Researcher: The target is a PP2C family protein-serine/threonine phosphatase from Streptomyces sp. NRRL WC-3549.

Target sequence: RDVYKRQVPTGGGLQVGGDWYDVIPLPNGRIALIIGDVQGHDVRAAGLMGQLRIALRAYASEGHRPDAVLARASRFLSGLTHAYEPADGEDAVAAARFATCLYAEADPDSGTLDIARAGHPDPVVISVDGTAVIRQTAGGLPLGIETDTDYPTTRVVLGAGETIMLCTDGLIET

Starting minibinder: VVEIEIEEEDEGSTYFLDIEMLNDDDDVVLKITLVDEDVKILLEVFEQLKDMDERYGIKFRLRLFRRR

Folding the sequences together gives this model.
Amino acid sequence: RDVYKRQVPTGGGLQVGGDWYDVIPLPNGRIALIIGDVQGHDVRAAGLMGQLRIALRAYASEGHRPDAVLARASRFLSGLTHAYEPADGEDAVAAARFATCLYAEADPDSGTLDIARAGHPDPVVISVDGTAVIRQTAGGLPLGIETDTDYPTTRVVLGAGETIMLCTDGLIET
Amino acid sequence: VVEIEIEEEDEGSTYFLDIEMLNDDDDVVLKITLVDEDVKILLEVFEQLKDMDERYGIKFRLRLFRRR
């Protein structure tokens, strides 16, 4: 069994690129968990990631429900990427940016997670006996593709000893 | 309770951050696992959760490890 001790080098390999996790304290002992991935690995993707992280934290802290958080984030990102039409000769892919996102509110009082997804893979629930089942949730298009995409919230109820597993987009593609 | 089990970063490895949320009686009430290939991202989340415990009283038991 491989076990990592605390020997990760300091100062190396900062979060450069377009993916992140964030955790946000919410009232009554709840937390918000955010998994996001902005298209691209350049400076612009990193900048958009930073702006999107701030916007998501603001929306979550204001008490918006998960679907509203993602809908607002999609309008925010769309506004940033569609404020300027690409000029002739400019690569439309380089000018346009979108992001996948999973937003989950964990409520320890009820043993539930309220989940909204924007192009992000469904979570997996692992039972006490180790059985893994994909927990299908409603979802919407990646953030920034359309200004009025719906992101329905799905409630996942975890039983005693059950674990919900959340992962980045890259693990699912491989 | 906090546990870190990281010896070295290995490119291509898969890492797990187990998050257990506790009630006031120290019972585990929610179990969440984050999975990523970049241990630094999970370590950042680990530190945020640890800070959240100190500042907001939201109790966690945390374990960061890699897949065998």

Modeller: All the structures and binding effects discussed here are computed predictions rather than measurements.

Researcher: What does the binder mutation T33R do?

Modeller: The predicted effect is positive, so it becomes the baseline. Position 33 lies in the binder's second strand, which pairs with a target strand. Like threonine, arginine makes backbone hydrogen bonds to the target's I164 and L166 and rests against M165. Its longer side chain may cover that methionine better, though its contacts give no clear explanation. Elsewhere, binder I58 picks up target P25.

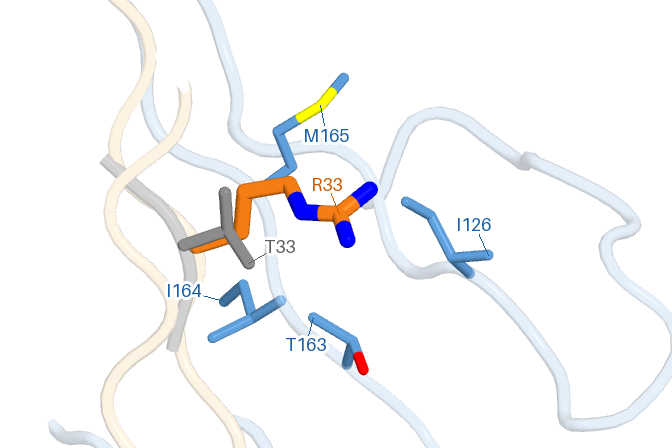
T33R beside target I126, T163, I164 and M165, with the old side chain gray, the new one orange and target residues blue. In every panel, a dashed line is a polar contact in that particular model; the text goes by what most predictions agree on, which may be fewer bonds.

Researcher: And I4R together with M52V?

Modeller: The pair ranks higher and joins T33R in the baseline. Position 4, in a binder loop, has no consistent target contact with either residue. In the binder's helix, M52 lies across the target's V23, I24 and P25, whereas the shorter valine reaches only P25. Binder Q48 gains a hydrogen bond to the backbone of target V23, and binder I58 lets go of P25. The smaller residue may let the helix settle differently, but neither mutation can be credited alone.

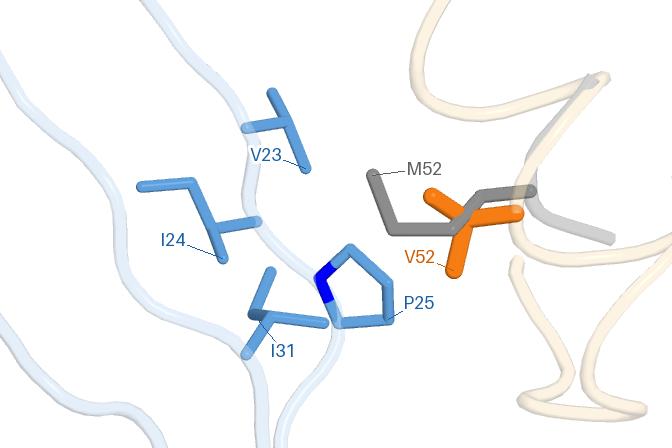
M52V with target V23, I24, P25 and I31.

Researcher: How does R33P with F60Q fare?

Modeller: It is predicted to bind far worse, with no reliable placement on the target. Proline lacks the amide hydrogen that R33 contributes to strand pairing. F60, in the binder's third strand, sits against target I31, a hydrophobic partner less suited to glutamine. Either change could be responsible.

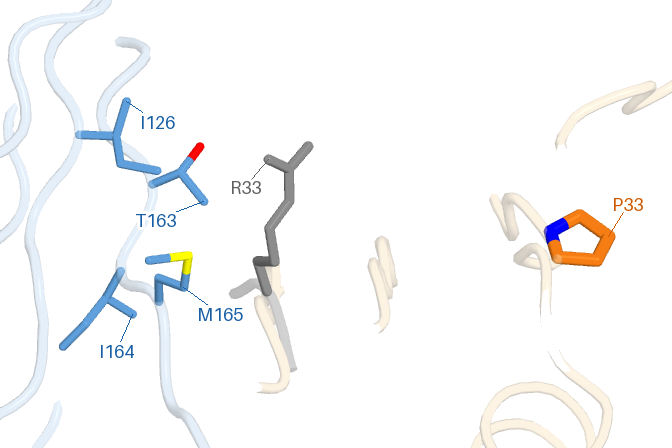
R33P overlaid on the baseline pose, near target I126, T163, I164 and M165.

Researcher: What about M21A and I32F?

Modeller: That step ranks much lower, and the binder shifts. M21, in its first strand, touches the target's I31 and P108, which alanine no longer reaches. In the pairing strand, I32 nestles among target L33, L113 and I164; phenylalanine keeps only L113 and I164. Binder L30 and D36 also lose contacts. Shrinking one hydrophobic side chain while enlarging another plausibly spoils the fit, though their shares are unknown.

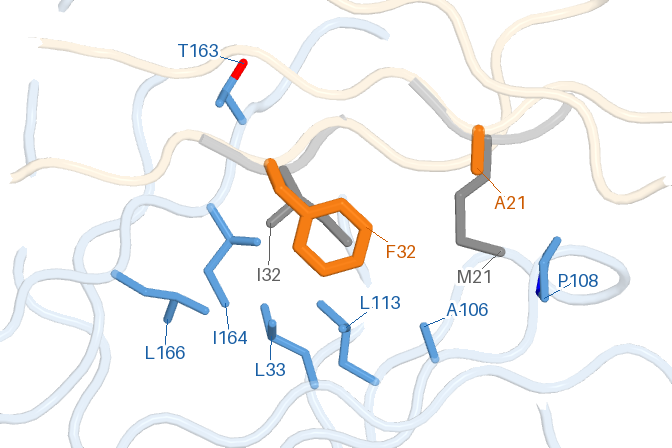
I32F and M21A with target L33, A106, P108, L113, T163, I164 and L166.

Researcher: What happens with L34P alone?

Modeller: The predicted effect is strongly negative, and the complex has no dependable arrangement. Binder L34 lies against the target's Y21 and L166, between two residues that hydrogen-bond to the target strand. Proline probably both distorts the binder's strand and removes leucine's hydrophobic reach.

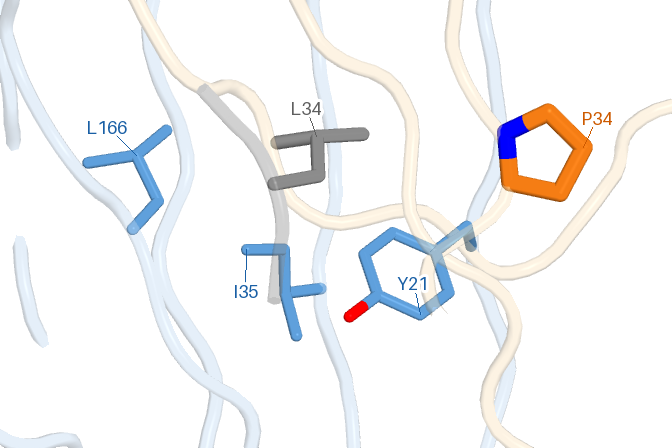
L34P overlaid on the baseline pose, with target Y21, I35 and L166.

Researcher: And K31R?

Modeller: It ranks about the same, so the baseline keeps lysine. Both residues in this binder strand position touch the target's G161 and T163 and form a backbone hydrogen bond with I164. Exchanging one long, positively charged side chain for another seems to leave that arrangement undisturbed.

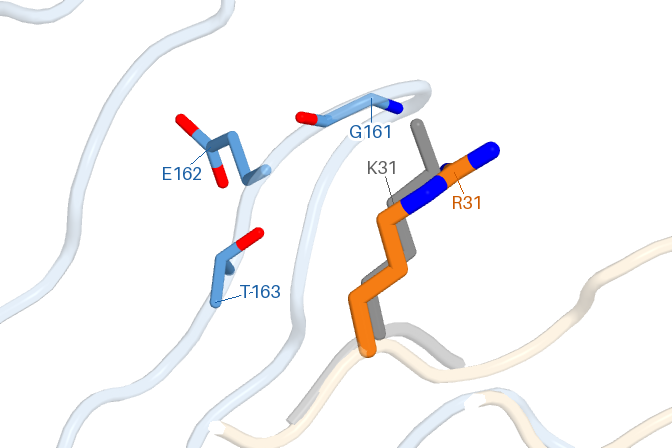
K31R beside target G161, E162 and T163.

Researcher: Where does V45D land?

Modeller: Far lower. V45, on the binder's helix, sits against target Y21. Aspartate hydrogen-bonds to that tyrosine instead, but the binder moves: its D36 loses its own bond to Y21, and its Q48 and Y56 slide to other target residues. The likely problem is placing a charge at a nonpolar contact, where one hydrogen bond may not repay the loss of surrounding water.

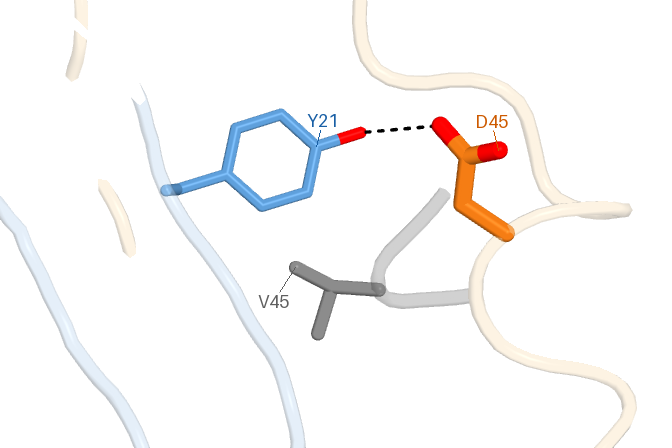
V45D and target Y21, with the earlier binder overlaid on the new pose.

Researcher: What comes of L34A with L42R?

Modeller: This is a much poorer predicted binder, with no trustworthy pose. Alanine removes most of the side chain with which binder L34 meets target Y21 and L166. L42, in the binder's helix, only grazes Y21, and arginine introduces bulk and charge there. The outcome fits a need for leucine's bulk at 34, but L42R could contribute too.

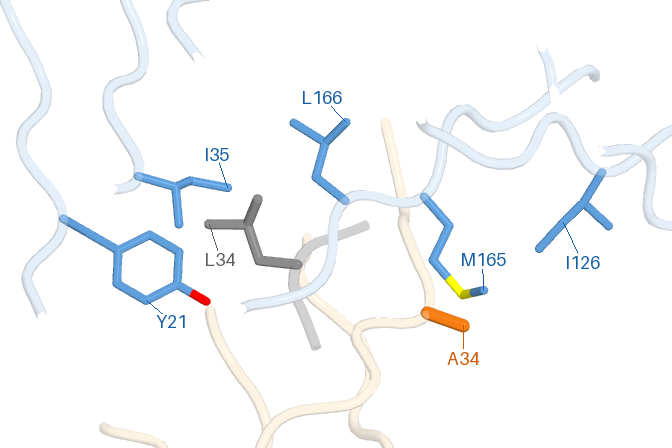
L34A overlaid on the baseline pose, with target Y21, I35, I126, M165 and L166.

Researcher: How about E9I plus V45A?

Modeller: The predicted effect is neutral, and neither is kept. Binder loop position 9 makes no lasting target contact before or after. Alanine at 45 still touches target Y21, while binder Q48 adds contacts with target Y21 and D22, and binder I58 with P25. Set beside V45D, this suggests that staying nonpolar matters more at 45 than keeping valine's size.

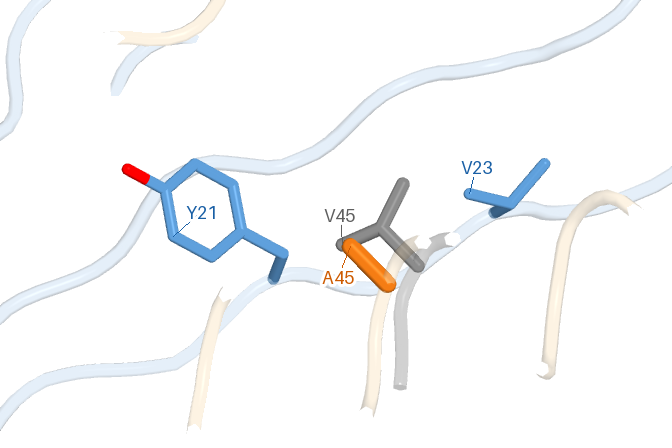
V45A with target Y21 and V23.

Researcher: And Y56F with I58Y?

Modeller: Together they rank worse. In the binder's helix, phenylalanine at 56 keeps tyrosine's contact with target P25. In the following loop, I58 touches target G29 and I31; tyrosine extends to P25, R30 and P108 as well, and hydrogen-bonds to the backbones of G29 and R30. However, the binder shifts, its L30 leaves target D107, and its D36 loses the bond to Y21. Accommodating the ring may cost more than the new contacts return, although Y56F is not tested separately.

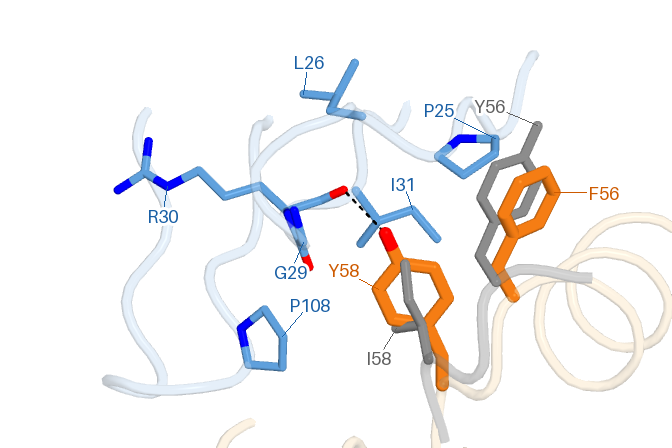
I58Y and Y56F with target P25, L26, G29, R30, I31 and P108.

Researcher: What do K31A and V35A do?

Modeller: The design is predicted to bind worse. Both positions in the binder's pairing strand keep their backbone hydrogen bonds. Alanine at 31 retains target T163 but loses G161, while alanine at 35 retains M165 but gives up valine's contacts with C167 and L171. Side-chain packing therefore appears to matter beyond the pairing itself, at one or both positions.

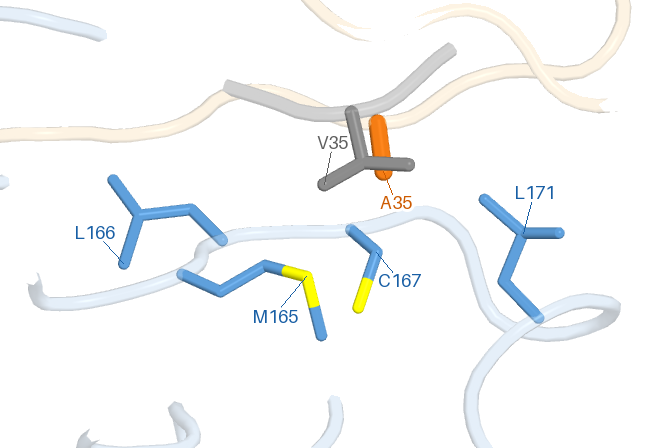
V35A with target M165, L166, C167 and L171.

Researcher: How does L30F with L42A compare?

Modeller: It ranks far below the baseline. Binder L30, in the pairing strand, fits among the target's A106, D107, G111, T112 and L158. Phenylalanine loses L158 and reaches P108 and L113, while binder I32 loses L113, so the ring may crowd its neighbour. Alanine at 42 drops the faint contact with target Y21. A new salt bridge from binder E44 to target R53 does not compensate, and the blame cannot be divided between the mutations.

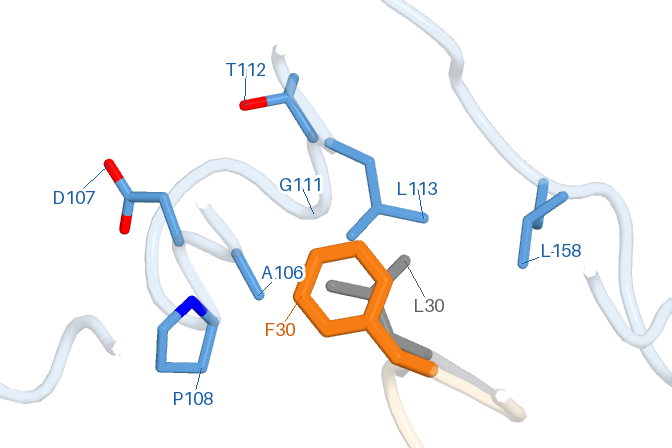
L30F among target A106, D107, P108, G111, T112, L113 and L158.

Researcher: What is the effect of I58K?

Modeller: The predicted effect is negative. Lysine in this binder loop still touches target G29 and I31, but binder L30, I32 and E37 lose target D107, L113 and L171, respectively. A flexible, charged residue probably suits this nonpolar spot less well than isoleucine and may loosen the fit elsewhere.

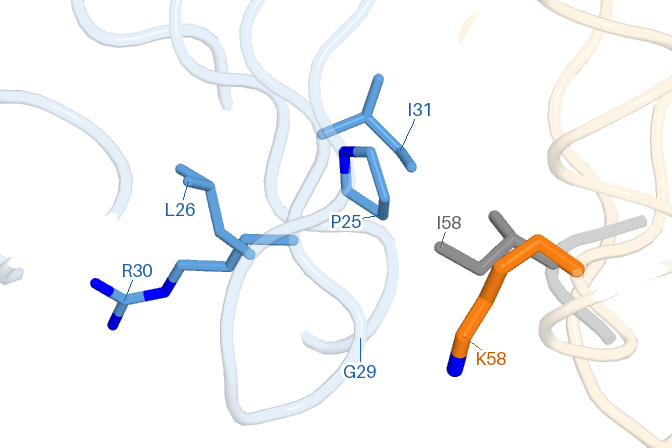
I58K with target P25, L26, G29, R30 and I31.

Researcher: And L30H?

Modeller: It ranks far worse, and no convincing bound pose emerges. Histidine puts a polar ring where the binder's leucine fits between target A106 and L158. Together with the L30F step, this suggests that the pocket prefers an aliphatic side chain to a flat ring.

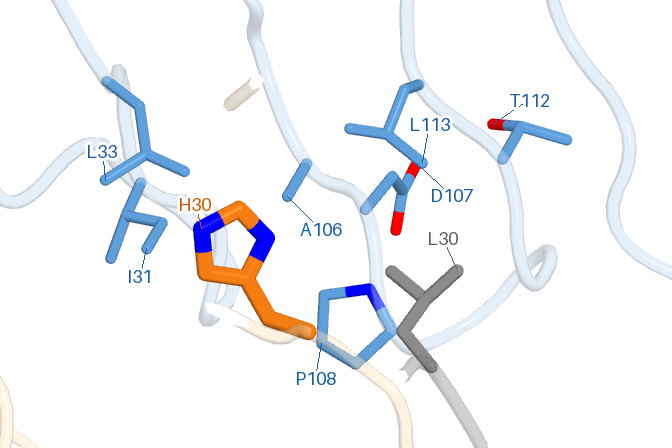
L30H overlaid on the baseline pose, with target I31, L33, A106, D107, P108, T112 and L113.

Researcher: What about R33S with I58G?

Modeller: That makes a poorer predicted binder. Serine keeps the backbone bonds to target I164 and L166 and the contact with M165, while glycine loses isoleucine's hold on target G29 and I31. The missing loop side chain is a plausible cause, but so is giving up arginine, which outranks threonine at 33.

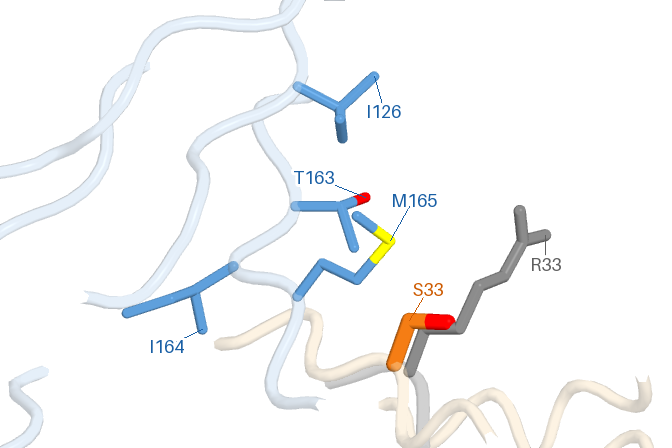
R33S beside target I126, T163, I164 and M165.

Researcher: How does V29S do?

Modeller: Its rank is essentially unchanged, so valine stays. At the start of the binder's pairing strand, serine preserves valine's contact with target P108 and adds a hydrogen bond to its backbone. Binder D24 also comes near the like-charged target D109, which might offset any benefit.

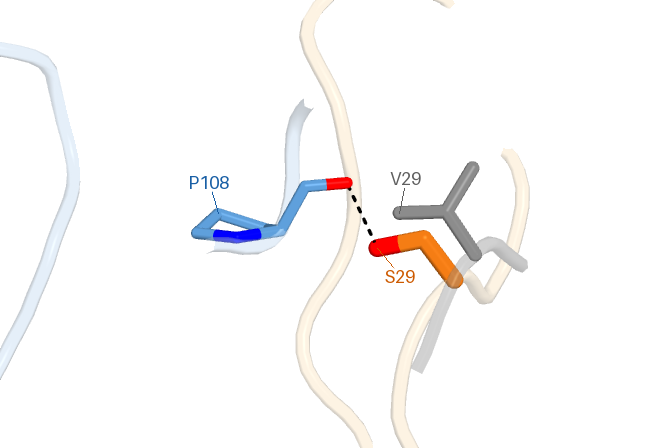
V29S beside target P108.

Researcher: Which design is best overall?

Modeller: The baseline from the second step, carrying I4R, T33R and M52V. It is predicted to bind better than the start, with a confidently modelled interface.

Final sequence: VVEREIEEEDEGSTYFLDIEMLNDDDDVVLKIRLVDEDVKILLEVFEQLKDVDERYGIKFRLRLFRRR

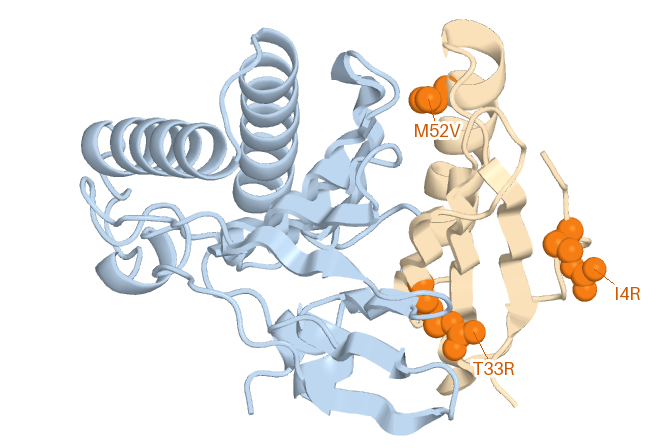
The final complex, with the target pale blue, the binder pale orange and side chains that differ from the start as orange spheres.

Researcher: So what does this target want from a binder?

Modeller: The predictions favor a binder strand that pairs with the target's I164 to L166 through backbone bonds at binder positions 31, 33 and 35. Along it they favor aliphatic side chains: L30 near target A106 and L158, I32 against L33 and L113, L34 against Y21 and L166, and V35 against C167 and L171. The evidence for I32 and V35 comes only from paired mutations. Arginine is preferred to threonine at 33, lysine or arginine serves at 31, and 29 tolerates valine or serine.

The binder's helix covers target Y21, V23 and P25, apparently best with a small nonpolar residue at 45, and valine suits 52 alongside I4R. Around target I31, the predictions favor keeping binder I58 and, less certainly, M21 and F60. They argue against proline in the pairing strand, rings at 30, aspartate at 45, and charge or extra bulk at 58. Added hydrogen bonds offer no predicted gain in the steps where the binder's surrounding fit is disturbed.